Side-chain choices for a nanobody against a Pif1-like 2B domain

How do you bind a surface that mixes exposed strand backbone, hydrophobic side chains and charged groups? The backbone needs hydrogen-bond partners, the hydrophobic patches need a matching shape, and the charges are costly to bury. That is the problem at this site on the DNA helicase Pif1-like 2B domain-containing protein from Araneus ventricosus. All structures and binding effects here are computed rather than measured, and may be mistaken.

Target sequence: MIPATLIEYRSFDTVVDADEAVNLPPEFLKSLDRAALPTHRLTLKTGCPIILLRNLYPTKLCNGTRLYVRKTLSIVIETTILTGKGKGETVVIPQIPLMPMDLPFNFKRLQLLVRLAFPITINKS

Starting nanobody: DVQLVESGGGLVQAGGSLRVSCAASGRTFDDIVMGWFRQAPGKEREFVAAIIVITGNTYYADSVKGRFTISRDSAKNTVYLQMNSLKPEDTAVYYCAAEYLAYAMTVQSDGSYSYWGQGTQVTVSS

Computed backbone of the complex, before any changes:
């Protein structure tokens, strides 16, 4: 049985310049691992603390805002703000397109613009 | 753009029920969050209820939970607020609000919503 609260959100990546598409295969884009880029495969469950990666709504939803996941829905997550002016309020977060500006090529990533507040670690045995 | 039209307000006795409606037009109905806010004379506008239209997930202010139900009819591009067990403190102008689910938003904050109706008066007499 798979727990109902555990959901993986995969990004959808598109190449902006069609002339560059042959040099930007999907496997390469999916492998990118950068601090400000939301991951291709984001696994969340109810109760996970997460951090917002972009300024989305002044004063309440800033880069670095801490939230926790209340519900993992099919196309959105429902969260609660943990810190700052909007503490305790419900935030619904859809997958949002992001075009990274610090790479020598252009692509759009459609993903939740969040990261886990701490990495999930498997203890060595 | 989204255009919002409320209807169904009126005068009702305490303990009674009333349903208000919000019809949306202009754009697709499925990718929005719709909410109800209310404002009594001399008070700040306050959150009442909201629904993520495509998923059906609902949210309520504590003061109305268990008494009010928000629902949708996607065929009519309409959201409803069923208000039961009404109290005099529920007297207010009720506003429908909407926002596209293209960005993260706080559901309870009126500042999260870009589109608003003109409001419908609900009056609950004792």
């Amino acid at each position: 049985m798979i727990p109902a609260t555990l959901i993986e959100y995969r990004s959808f990546d598109t190449v902006v310049d069609a002339d560059e598409a042959v040099n930007l295969p999907p496997e390469f884009l999916k492998s990118l691992d950068r601090a400000a880029l939301p991951t291709h495969r984001l696994t969340l469950k109810t109760g996970c603390p997460i951090i917002l990666l972009r300024n989305l709504y002044p004063t309440k939803l800033c880069n670095g805002t801490r939230l926790y996941v209340r519900k993992t829905l099919s196309i959105v997550i429902e969260t609660t703000i943990l810190t700052g002016k909007g503490k305790g309020e419900t935030v619904v977060i859809p997958q949002i397109p992001l075009m990274p500006m610090d790479l020598p090529f252009n692509f759009k990533r459609l993903q939740l613009l969040v990261r886990l507040a701490f990495p999930i670690t498997i203890n060595k045995s | 753009d989204v255009q919002l039209v409320e209807s169904g307000g009126g005068l009702v006795q305490a303990g009674g029920s009333l349903r208000v409606s919000c019809a949306a037009s202009g754009r697709t109905f499925d990718d929005i969050v719709m909410g109800w806010f209310r404002q009594a004379p001399g008070k700040e506008r306050e959150f009442v209820a909201a629904i993520i239209v495509i998923t059906g997930n609902t949210y309520y202010a504590d003061s109305v939970k268990g008494r009010f139900t928000i629902s949708r009819d996607s065929a009519k591009n309409t959201v409803y607020l069923q208000m039961n067990s009404l109290k005099p403190e529920d007297t207010a102008v009720y506003y429908c609000a909407a926002e596209y689910l293209a960005y993260a938003m706080t559901v309870q904050s009126d500042g999260s919503y870009s589109y608003w109706g003109q409001g419908t008066q609900v009056t609950v007499s004792s």

Numbering is sequential along each chain, with no antibody scheme applied. In the starting model, CDR3 residues M105 and V107 form backbone hydrogen bonds with target V92 and T90, respectively. From CDR2, I52, I54, N57 and Y59 lie against target V92, I75, L73 and E78, in that order. Each step makes one substitution in the best binder so far, which I call the template.

Step 1. Against the template, S109R is predicted to leave the nanobody a poorer binder. This CDR3 serine hydrogen-bonds to target K60, and the arginine variant cannot be placed reliably on the target. A long, positive side chain beside a lysine plausibly trades that bond for repulsion. We keep S109.

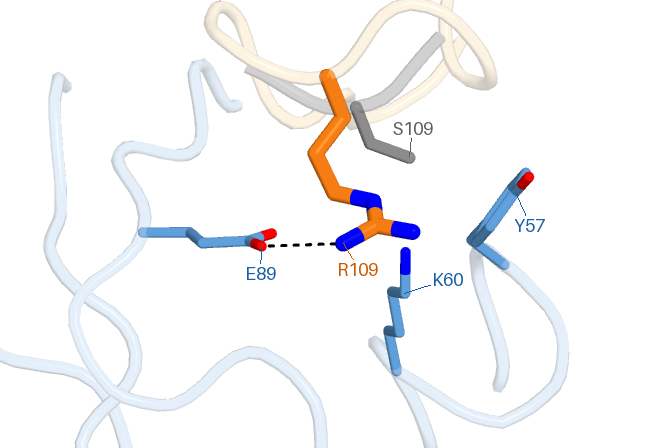
S109R near target Y57, K60 and E89, with the old side chain gray, the new one orange and target residues blue. Dashes in these pictures mark polar contacts in a single prediction; only those that persist from model to model count as bonds in the text.

Step 2. If we introduce G111Q, what we expect to see is steady binding. This CDR3 position hydrogen-bonds to target Y57 through its backbone, which glutamine also does. Binder S112 adds a backbone hydrogen bond to the same tyrosine, without evident benefit. The template keeps its glycine.

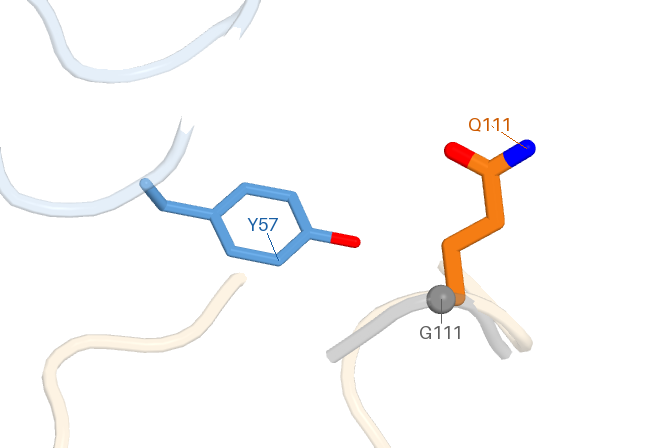
G111Q beside target Y57.

Step 3. When introduced into this binder, M105V improves predicted binding. The backbone bond from this CDR3 position to target V92 persists, and neighbouring binder T106 gains contacts with target E89 and V91. Valine branches at its beta carbon and favors an extended backbone, so it may help the loop lie along the target strand. This variant becomes the template.

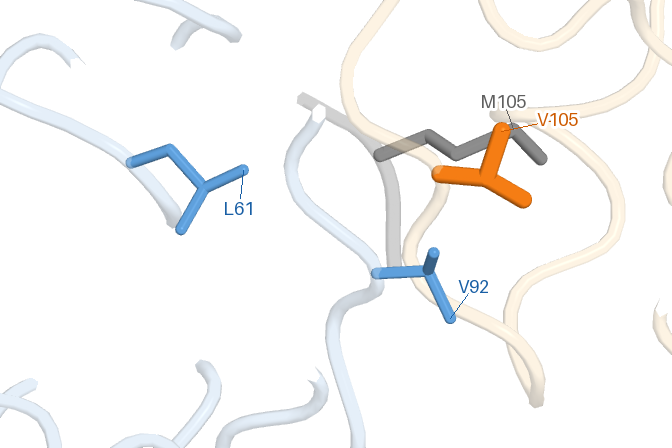
M105V with target L61 and V92.

Step 4. Predicted affinity after V105W stands far below that of the template. Valine pairs its backbone with target V92, whereas the tryptophan variant has no dependable bound structure. The likely difficulty is fitting a large indole where the two backbones must approach closely. V105 stays.

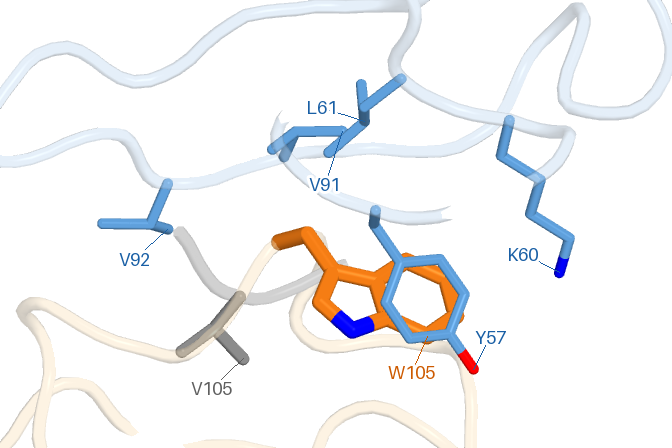
V105W overlaid on the template's pose, near target Y57, L61, V91 and V92.

Step 5. Carrying E99Q, the binder forms a modelled interaction that is stronger than the template's. Neither residue at this CDR3 position touches the target consistently, so contacts do not explain the gain. Removing a negative charge could affect the loop's conformation or longer-range electrostatics, but that is conjecture. Q99 joins V105 in the template.

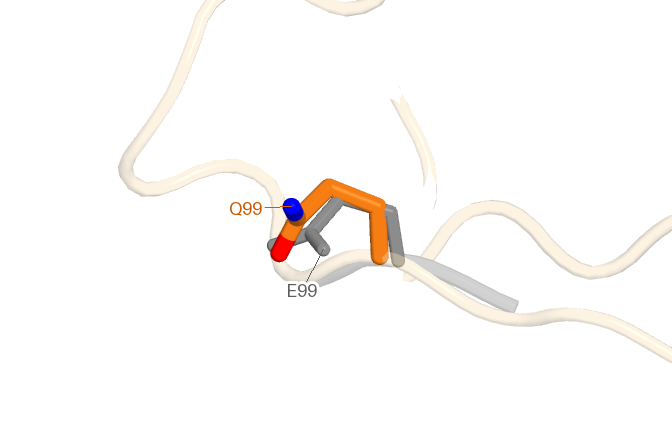
E99Q, with no target residue near enough to draw.

Step 6. The V105L variant is built from the template, and it is predicted to be the weaker binder. The backbone bond to target V92 survives, but binder T106 loses its contact with target V91. Leucine, like methionine and tryptophan, is larger than valine and lacks beta branching, which suggests that shape matters here beyond being hydrophobic. We keep valine.

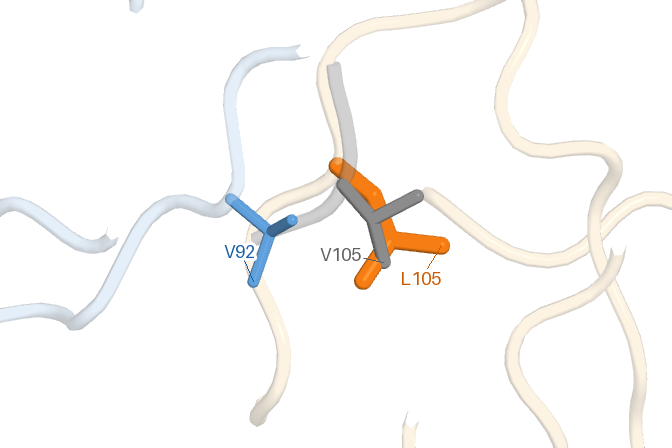
V105L next to target V92.

Step 7. Against the template, S114D is predicted to leave binding essentially unchanged. This position late in CDR3 makes no lasting contact with the target as either serine or aspartate, so the new charge probably sits too far away to matter. The substitution is not carried forward.

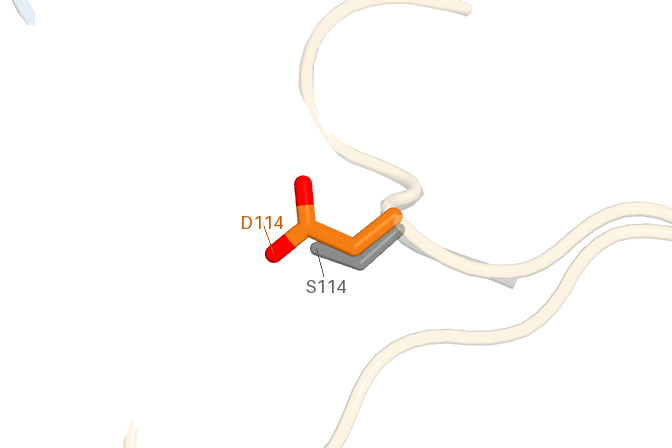
S114D, with no target residue within drawing range.

Step 8. If we introduce V107R, the prediction is much looser binding. This CDR3 valine both rests against target T90 and shares a backbone hydrogen bond with it. With arginine, no convincing complex emerges. A long, charged side chain presumably disrupts the close strand pairing that a compact one supports. V107 remains.

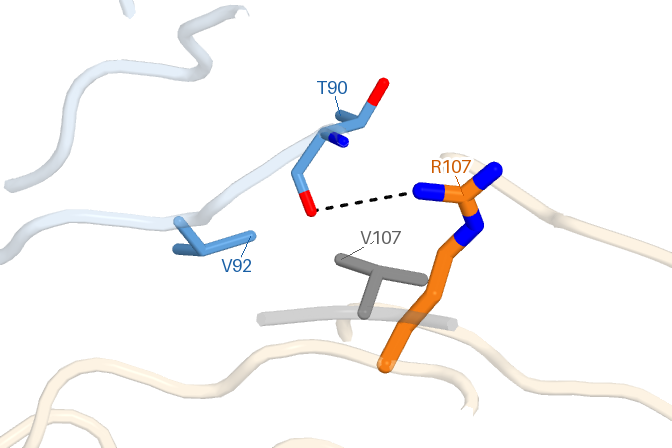
V107R with target T90 and V92.

Step 9. When introduced into this binder, A104F severely impairs predicted binding. The CDR3 alanine touches target I93, while phenylalanine also reaches target L52, L56, V91, P94 and I96. Elsewhere, binder T55 picks up target L73, and binder Q108 picks up target E89. These added contacts do not explain the loss. Perhaps the ring fits only at the cost of crowding or strain, a reminder that touching more residues need not mean fitting better. We keep A104.

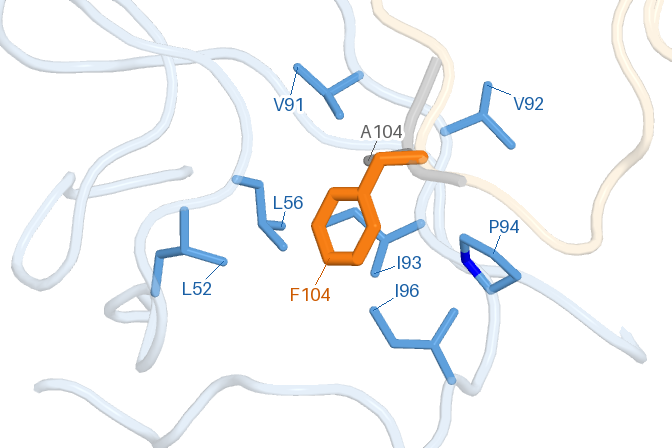
A104F among target L52, L56, V91, I93, P94 and I96.

Step 10. Computed affinity after G111S stands about level with that of the template. Glycine hydrogen-bonds to target Y57 through its backbone, and serine also bonds to that tyrosine. Together with the glutamine result, this suggests room for a neutral polar side chain in this part of CDR3, though little reward for one. G111 stays.

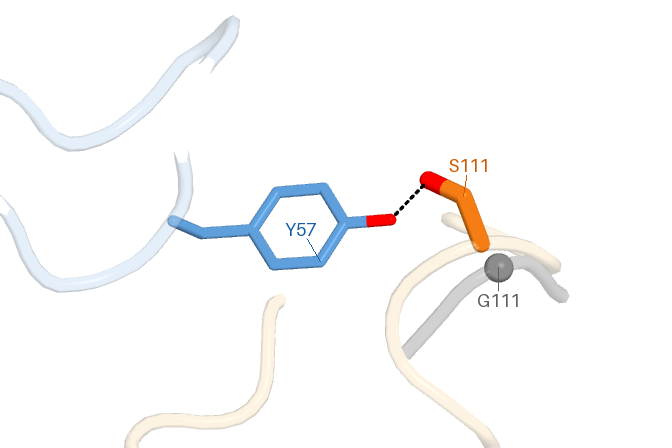
G111S beside target Y57.

Step 11. Carrying I52E, the binder is expected to interact far more weakly than the template does. This CDR2 isoleucine covers target V92, and the glutamate variant has no well-defined binding position. Pressing a carboxylate against valine would cost it water and offer nothing polar in return, a reasonable explanation for the drop. I52 is retained.

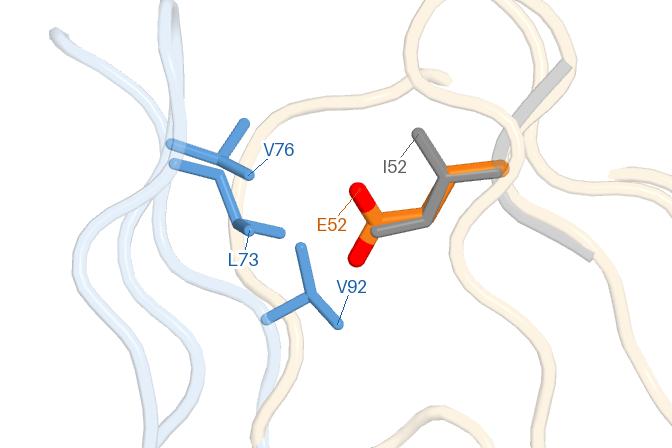
I52E overlaid on the template's pose, with target L73, V76 and V92.

Step 12. The T106Y variant, made from the template, is predicted to be much the weaker binder. Threonine sits between the two strand-pairing valines of CDR3 and contacts target E89 and V91. With tyrosine, the bound arrangement becomes uncertain, possibly because the ring is too bulky for this spot. We keep T106.

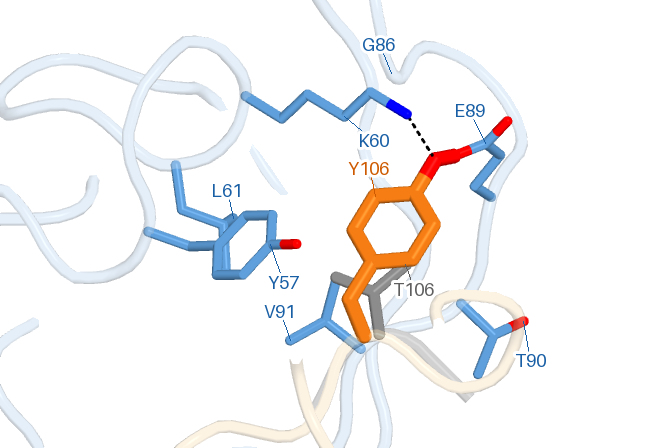
T106Y near target K60, L61, E89 and V91.

Step 13. Against the template, T106G is predicted to leave a far poorer binder. Glycine has no side chain to offer target E89 and V91, and the variant cannot be positioned with confidence. It probably also loosens the CDR3 backbone. Since tyrosine fares badly too, threonine's modest size and beta branching seem to suit the position, and it stays.

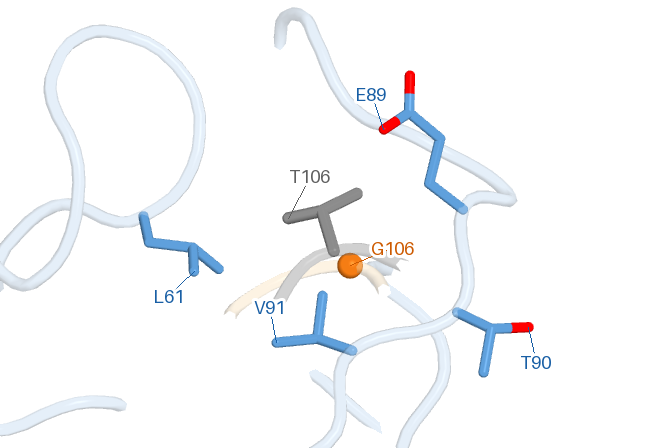
T106G overlaid on the template's pose, with target L61, E89, T90 and V91.

Step 14. If we introduce S112D, we can expect looser binding. This CDR3 serine only grazes target Y57, whereas aspartate lies against it. The closer contact does not itself account for the result, although partly shielding a charge from water may cost more than the contact returns. The template keeps S112.

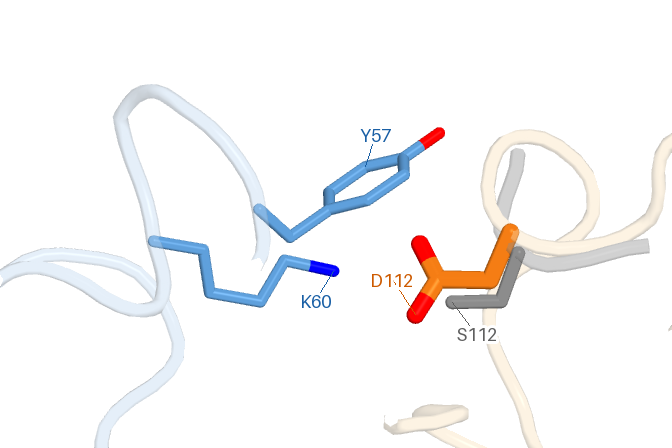
S112D with target Y57 and K60.

Step 15. When introduced into this binder, A104D greatly impairs modelled binding. Alanine's methyl group meets target I93, while the aspartate variant yields no trustworthy complex. The surroundings are largely hydrophobic and probably unwelcoming to a charge. Taken with phenylalanine, this points to a CDR3 position that needs to be both small and nonpolar. A104 stays.

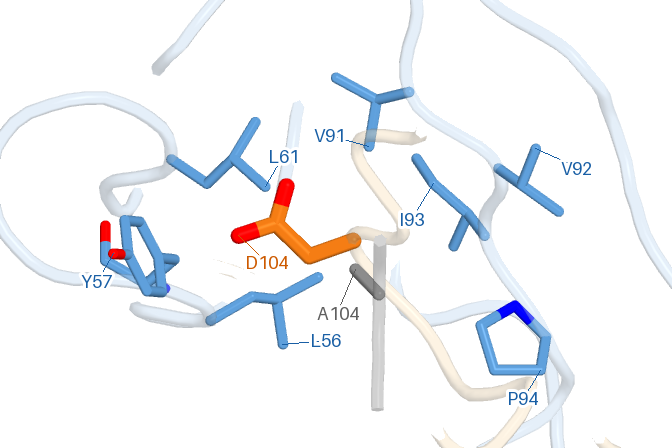
A104D overlaid on the template's pose, among target L56, V91, I93 and P94.

Step 16. Predicted affinity after L101W stands well below the template's, a large loss. This CDR3 leucine leans on target V76, and with tryptophan the binder's placement is unresolved. Both side chains are hydrophobic, so the size and rigidity of the indole are the likelier problem. We retain L101.

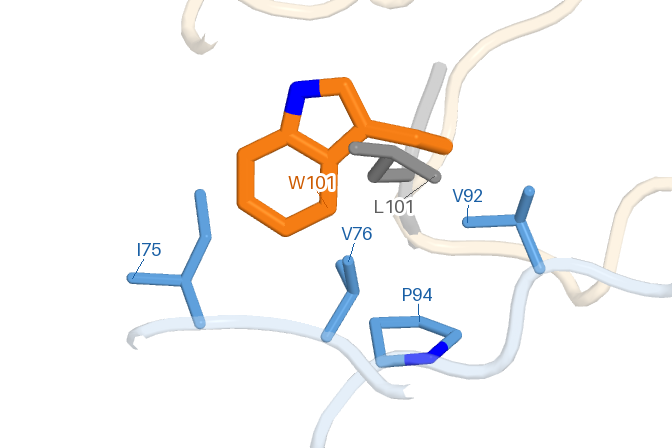
L101W with target I75, V76, V92 and P94.

Step 17. Carrying Y59V, the binder forms a predicted interaction that is stronger than the template's. The CDR2 tyrosine contacts target E78 and T90 and hydrogen-bonds to the former, while valine keeps only the T90 contact. Binder I52, I54 and T55 gain contacts with target E78, L73 and K71, respectively. Meanwhile binder N57, A104 and T106 lose theirs with target L73, I93 and E89. The smaller residue may let CDR2 settle in a way that outweighs those losses. V59 is carried forward.

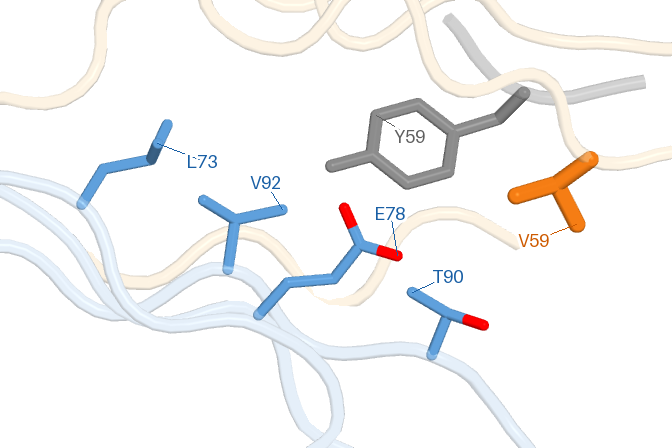
Y59V with target L73, E78, T90 and V92.

The highest-ranked design in the series carries Y59V/E99Q/M105V. It is predicted to bind far better than the start, and its interface is modelled with confidence.

Final sequence: DVQLVESGGGLVQAGGSLRVSCAASGRTFDDIVMGWFRQAPGKEREFVAAIIVITGNTVYADSVKGRFTISRDSAKNTVYLQMNSLKPEDTAVYYCAAQYLAYAVTVQSDGSYSYWGQGTQVTVSS

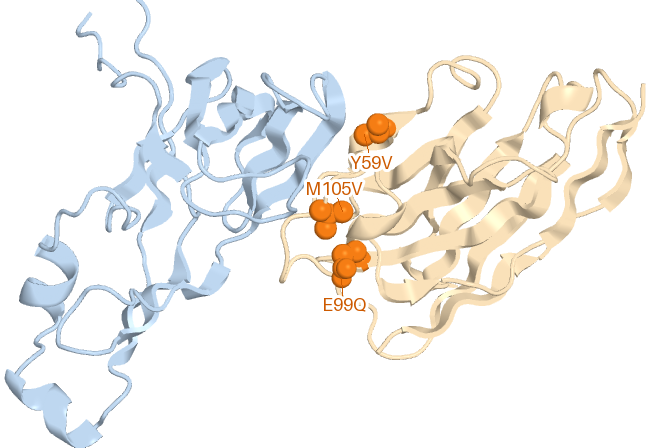
The whole final complex, with the target pale blue, the binder pale orange and side chains that differ from the start as orange spheres.

So what does this target want? The predictions favor a CDR3 stretch that pairs with the backbone of target T90 and V92, built from compact, beta-branched residues: binder V105, T106 and V107. Next to it, they favor small, nonpolar binder A104 against target L56, and aliphatic binder L101 against target V76 and V92. At the polar end, binder Q108 hydrogen-bonds to the backbone of target T90, although no alternative is tried there, and small, neutral binder S109 bonds to target K60.

In CDR2, the predictions favor hydrophobic I52 over target V92, and valine in place of tyrosine at binder position 59, beside target T90. In the final model, binder I54 and T55 cover the patch around target L73, and binder N57 hydrogen-bonds to target E78. Away from direct contact, binder position 99 does better as glutamine than glutamate, while 111 and 114 tolerate the substitutions tried. The changes to avoid in the binder, going by these predictions, are large aromatics at 101 and 104 through 106, longer side chains at 105, glycine at 106, acidic residues at 52, 104 and 112, and arginine at 107 or 109.